# Design review: a minibinder against a Klebsiella pneumoniae response regulator

The target was a response regulator from Klebsiella pneumoniae.

Target sequence: MNSSNHNMSAVIIDDHPFARLALKTVLENQNIVVTGEAADDFHAIQLVDRLQPDIVIVDVMQIGSSGIDVVTKLRQNHYAGSIVMVSGKNQIFYRKCSVDAGANAFISKKESMDNFVAAI

Starting binder: MTSEEKREIYERVLKQILKVVKEMNPENETKALYKLVRLFAEVPEENLEEALKKIPANVVYKLMLIFEIERNQ

The predicted pose of the binder on its target:
Amino acid sequence: MNSSNHNMSAVIIDDHPFARLALKTVLENQNIVVTGEAADDFHAIQLVDRLQPDIVIVDVMQIGSSGIDVVTKLRQNHYAGSIVMVSGKNQIFYRKCSVDAGANAFISKKESMDNFVAAI
Amino acid sequence: MTSEEKREIYERVLKQILKVVKEMNPENETKALYKLVRLFAEVPEENLEEALKKIPANVVYKLMLIFEIERNQ
Repeated sequence: MNSSNHNMSAVIIDDHPFARLALKTVLENQNIVVTGEAADDFHAIQLVDRLQPDIVIVDVMQIGSSGIDVVTKLRQNHYAGSIVMVSGKNQIFYRKCSVDAGANAFISKKESMDNFVAAI
Repeated sequence: MTSEEKREIYERVLKQILKVVKEMNPENETKALYKLVRLFAEVPEENLEEALKKIPANVVYKLMLIFEIERNQ
């Protein structure tokens, strides 16, 4: 693309180094530019505020309340973009809580990649 | 270990990775994914991103789950 850049930008919030790298690879395969990464909620909020990405991917395992807290804080900080939660677990409670907190989608890693692609 | 030695290891392991992916089918998928986990453990850290970009994205997506399971065991 030499005349214009229409690729969406994304920030990944994930505390697992390999999972973050793999997720980055998947996003880039979909022509999404990963402009930032954070491993904790404090740096995540600052990063998203500074970069204003089109999409924020939140993959914060076993700190599910903390991942939901990230979504809540992003919305309280007036982030208007798309928030997609990803999880290695498929718990209906966390899915509902994530959406209620302001996530646009909750995707289980146990589901097919097609579901993840559709949500971003 | 020198950069040249790491590159030689990477190229050798990558060939094995690509062969497993090429031979992957619905009947051997699980066995193939676990073999890929072991092969990716042999890839030098600086080459991991490059290696992941060379295999189909849907395979990378499935590997994320398996790595997560292995970490949490």

Every structure and every gain, loss or tie described here was computed, not measured.

(1) Bearing L65D+R71F, the binder was predicted to bind far less strongly than the starting design, the first incumbent. In binder helix 4, Leu65 had rested against target Lys109 and Lys110, and Arg71 against target His16. The mutant could not be placed reliably. Aspartate might seem suited to lysines but would cover their hydrocarbon stems poorly, although either mutation could have caused the loss.

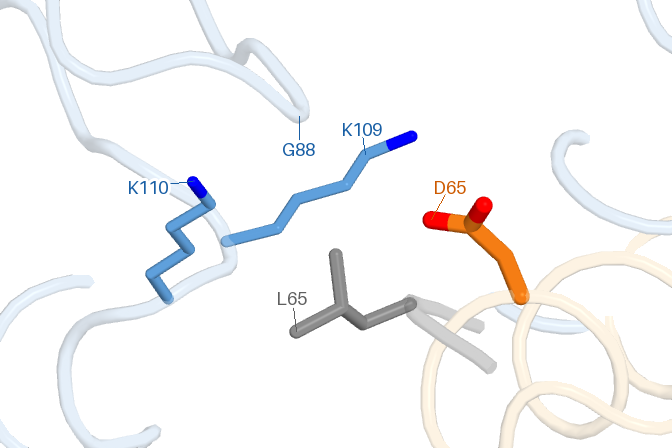
L65D overlaid on the incumbent's pose near target Lys109 and Lys110, with the old side chain gray, the new one orange and target residues blue. Throughout, dashed lines are the polar contacts of just the one model drawn; the discussion ignores those that don't recur across predictions.

(2) Modelling of V60I placed it below the incumbent. Binder Val60, in helix 4, had met Ala22 and Val26 on a target helix. No dependable pose emerged for isoleucine, whose extra carbon may not fit between the helices.

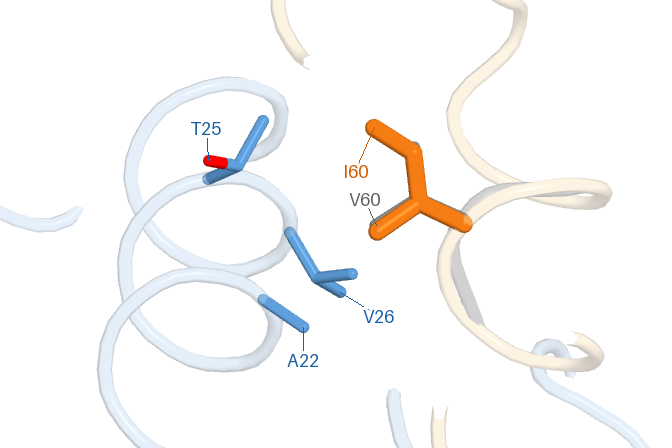
V60I beside target Ala22, Thr25 and Val26.

(3) With Y61L+R71T in place, the binder was predicted to underperform the incumbent. Binder Tyr61, in helix 4, had spanned target Val26, Lys109, Ser112, Met113 and Phe116. The new pose was uncertain, but leucine probably filled less of this patch, and threonine may have fallen short of target His16.

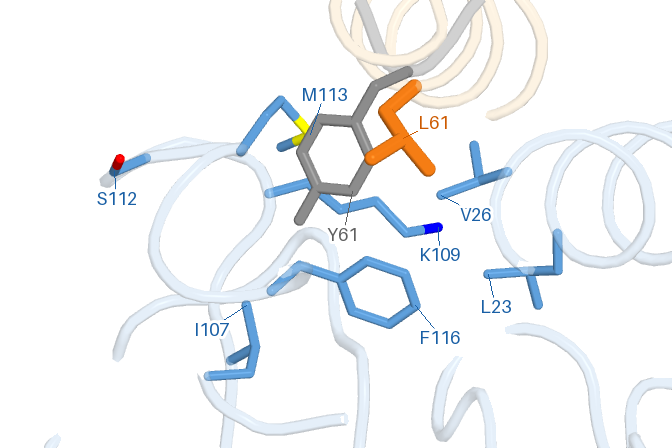
Y61L among target Val26, Met113 and Phe116.

(4) The L48V+L52Y mutant was a far worse predicted binder than the incumbent. In binder helix 3, Leu48 had only grazed target Leu21, while Leu52 lay against target Phe18, Leu21 and Thr25. Burying a tyrosine hydroxyl there could be costly, though no reliable structure supported this and neither mutation was tested alone.

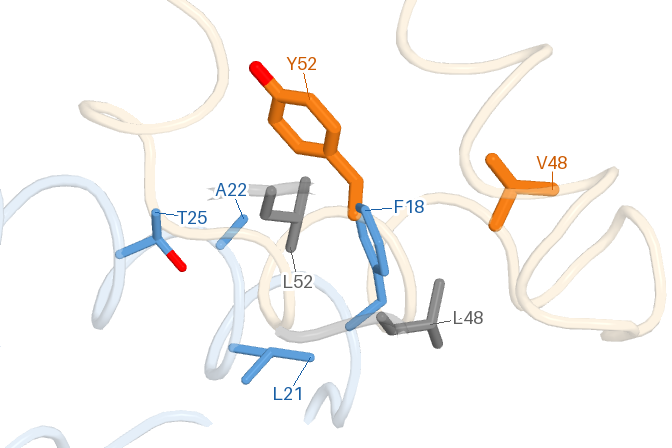
L48V+L52Y overlaid on the incumbent's pose near target Phe18, Leu21 and Thr25.

(5) Carrying M64L, the binder was predicted to bind far more strongly. In helix 4, its Met64 had touched target Ala22 and Leu23, whereas leucine met target Ala19 and Lys109. Binder Phe40 also gained target Phe18 and binder Leu52 gained target Ala22, although binder Tyr61 lost target Lys109. The branched, less flexible side chain may have seated the whole binder better. This mutant became the incumbent.

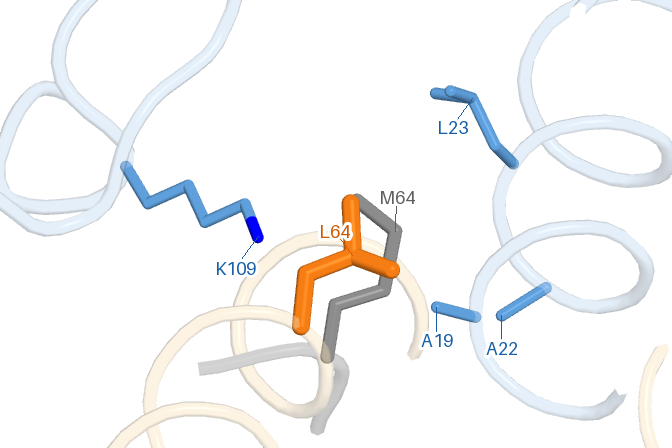
M64L among target Ala19, Ala22, Leu23 and Lys109.

(6) The calculations put R71E far below the incumbent, in which binder Arg71 touched target His16 and formed a salt bridge with target Asp15. Reversing the charge plausibly turned attraction into repulsion, though the mutant's pose was unresolved.

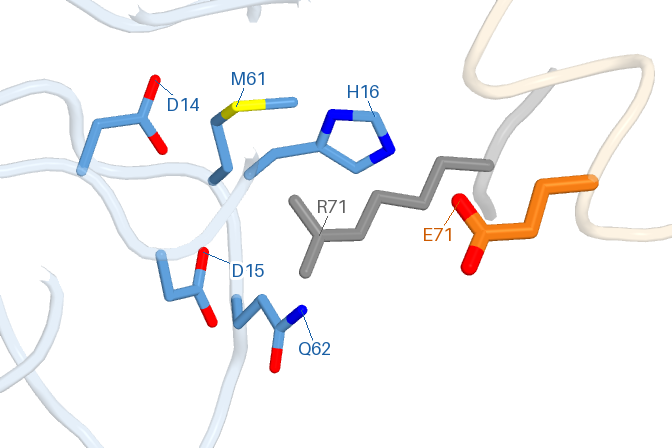
R71E overlaid on the incumbent's pose near target Asp14, Asp15 and His16.

(7) With F67S+N72A, the binder fell far behind the incumbent in the predictions and had no trustworthy pose. In helix 4, its Phe67 had leaned on target Phe18, while its Asn72 only brushed target Met61 and Lys89. Loss of the ring contact seemed the likelier cause, but was not isolated.

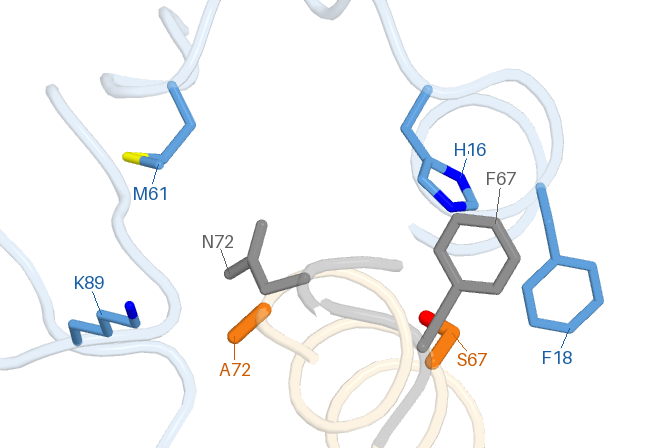
F67S+N72A near target His16, Phe18, Met61 and Lys89.

(8) The A57F mutant was modelled as a far worse binder than the incumbent. Binder Ala57, in helix 4, had sat against target Asn29 and Met113. No convincing complex emerged, perhaps because a phenyl ring could not fit in place of a methyl group.

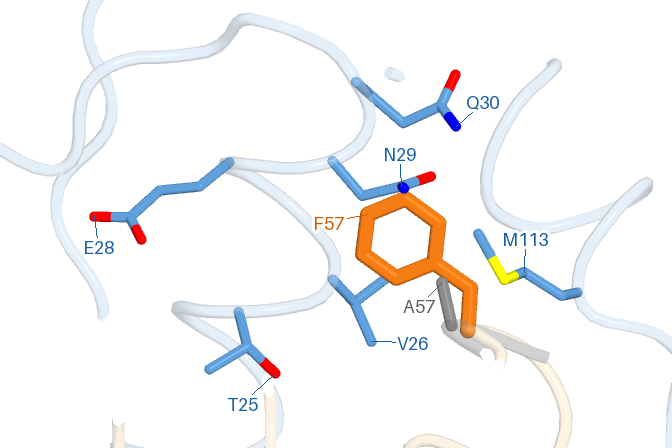
A57F overlaid on the incumbent's pose near target Val26, Asn29 and Met113.

(9) Bearing E49S+Y61W, the binder was predicted to bind more strongly. In helix 3, its Ser49 still touched target Leu21, giving up both a salt bridge to target Lys24 and an unfavorable approach to target Glu28. Binder Trp61 kept target Ser112, Met113 and Phe116, lost Val26, added Ile107 and Lys109, and hydrogen-bonded to the target's Glu111 backbone. The broader ring and its NH donor offered a plausible explanation, though the serine may have contributed. Both mutations passed into the new incumbent.

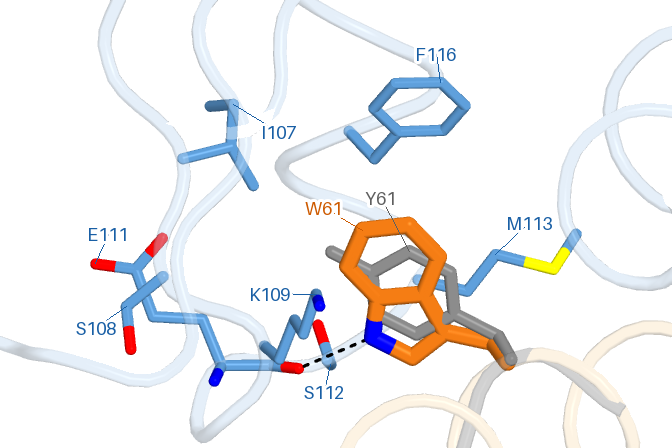
Y61W among target Ile107, Glu111, Met113 and Phe116.

(10) Modelling ranked W61V far below the incumbent and left its placement uncertain. Valine could not donate the hydrogen bond from binder Trp61 to target Glu111, and was probably too short to reach target Ile107 and Phe116.

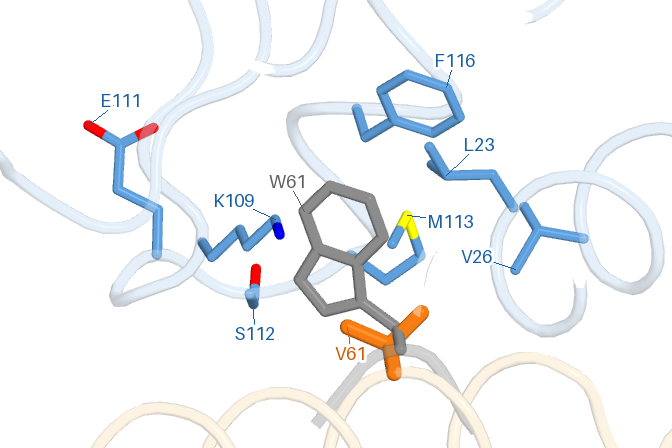
W61V near target Glu111, Met113 and Phe116.

(11) With L52F in place, the binder roughly matched the incumbent's predicted binding. The ring kept target Leu21 and Thr25 and exchanged Phe18 for Ala22. Binder Trp61 gained target Val86, but losses elsewhere included the salt bridge from binder Lys53 to target Glu28. These shifts apparently cancelled, and the binder kept Leu52.

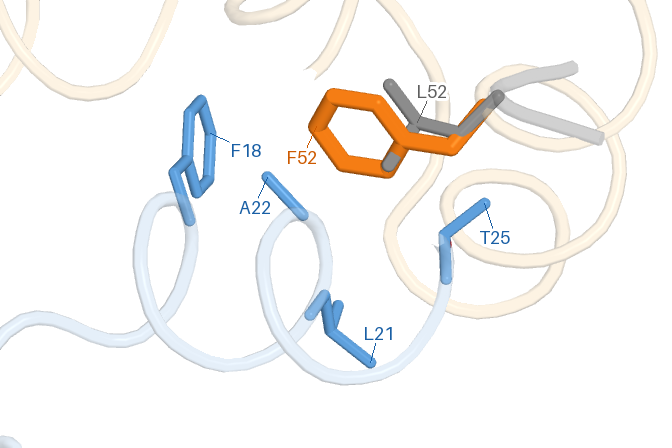
L52F beside target Phe18, Leu21, Ala22 and Thr25.

(12) The K53A+W61H mutant was a far worse predicted binder than the incumbent, with no reliable pose. Alanine removed the helix 3 charge that had paired with target Glu28. Histidine can donate a hydrogen bond, but offered less surface than tryptophan for target Met113 and Phe116. Either loss could have mattered.

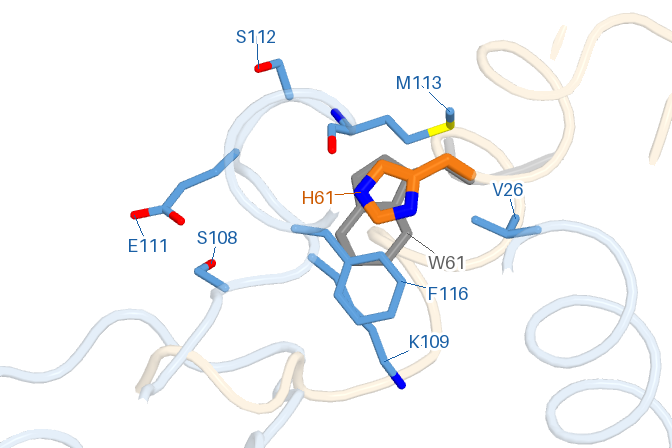
W61H overlaid on the incumbent's pose near target Glu111, Met113 and Phe116.

(13) Carrying S49L+E68N, the binder was expected to bind less strongly. Its Leu49 touched target Leu21, as serine had. In helix 4, binder Glu68 had formed a salt bridge with target Lys109 and a hydrogen bond to the target's Gly88 backbone; asparagine instead hydrogen-bonded to that lysine and touched target Met61. Losing the charge pair may have outweighed relief from repulsion by target Asp59, though the leucine's share was unknown.

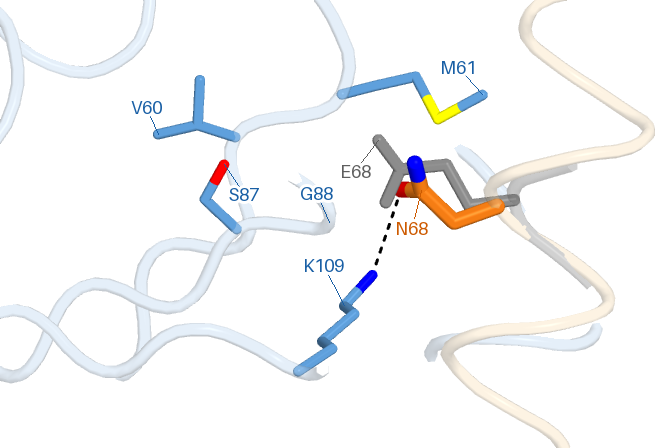
E68N near target Met61, Gly88 and Lys109.

(14) The calculations placed L64F far below the incumbent. Binder Leu64 by then touched target Ala19, Ala22, Leu23 and Lys109; phenylalanine kept these and added target Val86, while binder Trp61 gained a hydrogen bond to the target's Lys109 backbone. The contacts did not explain the loss, although crowding was possible.

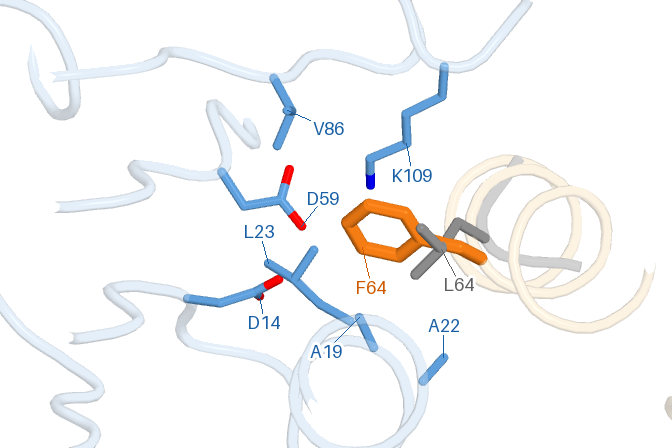
L64F among target Ala19, Leu23, Val86 and Lys109.

(15) With W61I, the binder was predicted to underperform the incumbent by a wide margin, and its pose was doubtful. Isoleucine lacked the flat ring that had covered target Met113 and Phe116 and the donor for target Glu111, suggesting that hydrophobicity alone was insufficient.

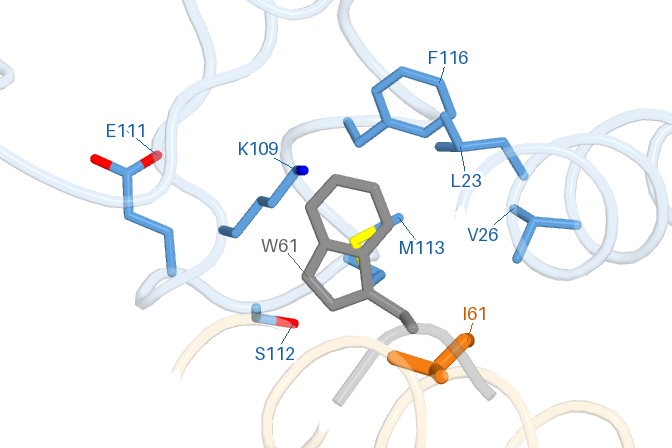
W61I near target Glu111, Met113 and Phe116.

(16) The L64V mutant was computed to be a far worse binder than the incumbent. Valine retained target Ala22, Leu23 and Lys109 but missed Ala19. Binder Phe67 gained contacts, yet binder Leu52 lost target Phe18 and binder Glu68 lost its bond to target Gly88. Valine may have underfilled the site, and it generally suits helices less well than leucine.

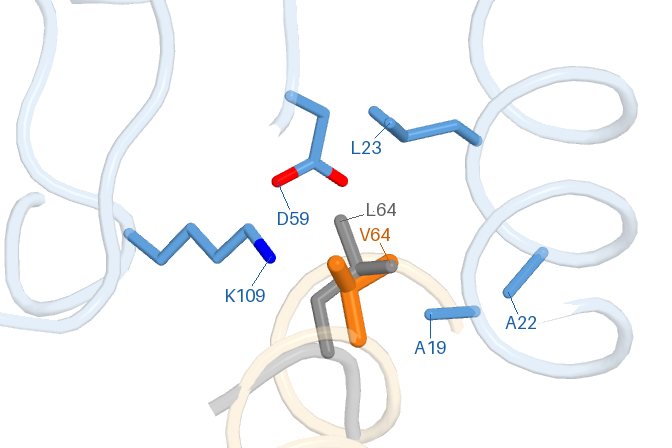
L64V among target Ala19, Ala22, Leu23 and Lys109.

(17) Bearing W61T+F67L, the binder was predicted to bind far less strongly and could not be positioned with confidence. It had lost both the ring facing target Met113 and Phe116 and the ring facing target Phe18. Earlier replacements of binder Trp61 suggested that threonine could account for this, leaving the effect of F67L unknown.

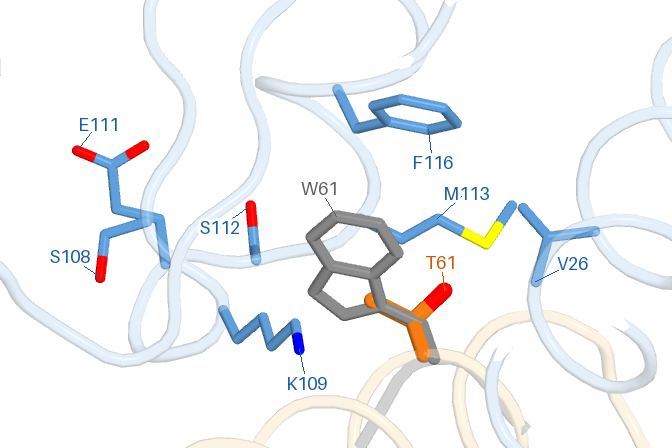
W61T overlaid on the incumbent's pose near target Glu111, Met113 and Phe116.

(18) Modelling of F67H placed it above the incumbent. Binder His67 kept the contact with target Phe18 and added target His16, so a smaller, polar ring may better suit this partly polar spot. The gain came despite lost salt bridges to target Glu28 and Asp15 and a lost hydrogen bond to target Gly88. This mutant became the incumbent.

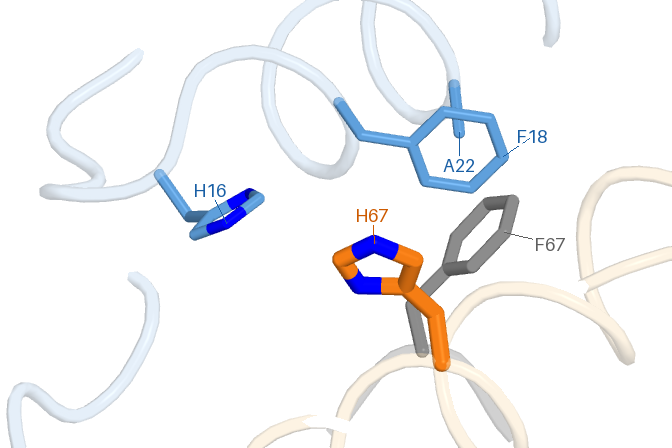
F67H beside target His16 and Phe18.

(19) With L48Q+S49E in place, the binder about matched the incumbent in the predictions. Its Gln48 only skimmed target Phe18 and Leu21, whereas leucine had rested on the latter. Binder Glu49 regained the salt bridge to target Lys24 but approached the like-charged target Glu28, which paired again with binder Lys53. The effects seemed to balance, and the incumbent stayed.

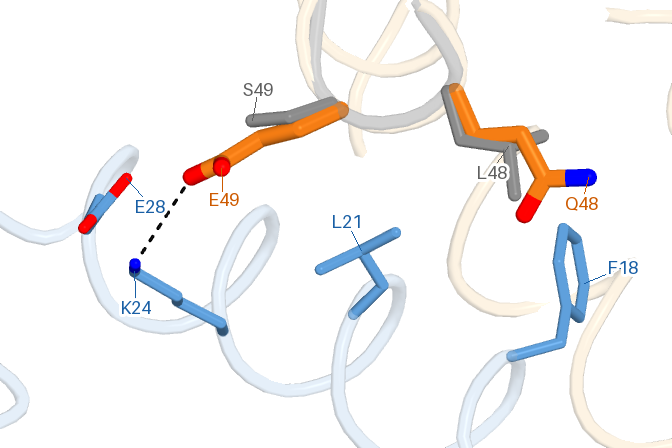
L48Q+S49E near target Leu21, Lys24 and Glu28.

The best design was mutant 18, carrying E49S+Y61W+M64L+F67H. It was predicted to bind far better than the start, with a confidently modelled interface.

Final binder: MTSEEKREIYERVLKQILKVVKEMNPENETKALYKLVRLFAEVPEENLSEALKKIPANVVWKLLLIHEIERNQ

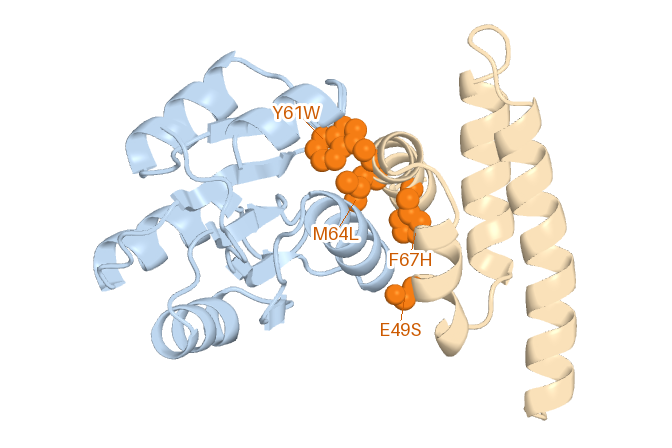
The final complex, with the target pale blue, the binder pale orange and the E49S+Y61W+M64L+F67H side chains as orange spheres.

Against this target, the predictions favored an interface carried by binder helix 4. They preferred tryptophan at 61, covering target Ile107, Met113 and Phe116 and bonding to the Glu111 backbone; leucine at 64, against target Ala19, Ala22, Leu23 and Lys109; and histidine at 67, beside target His16 and Phe18. Smaller residues at 61 and methionine, phenylalanine or valine at 64 fared worse, as did enlarging binder Ala57 or Val60 or reversing the charge of binder Arg71.

On the weaker evidence of paired mutations, the predictions also favored keeping binder Leu65 and Glu68 beside target Lys109. In binder helix 3, position 52 accepted leucine or phenylalanine against target Leu21 and Thr25, while position 49 showed no clear preference between serine and glutamate. Extra contacts or salt bridges did not reliably improve predicted binding; side-chain size and shape along helix 4 appeared to matter more.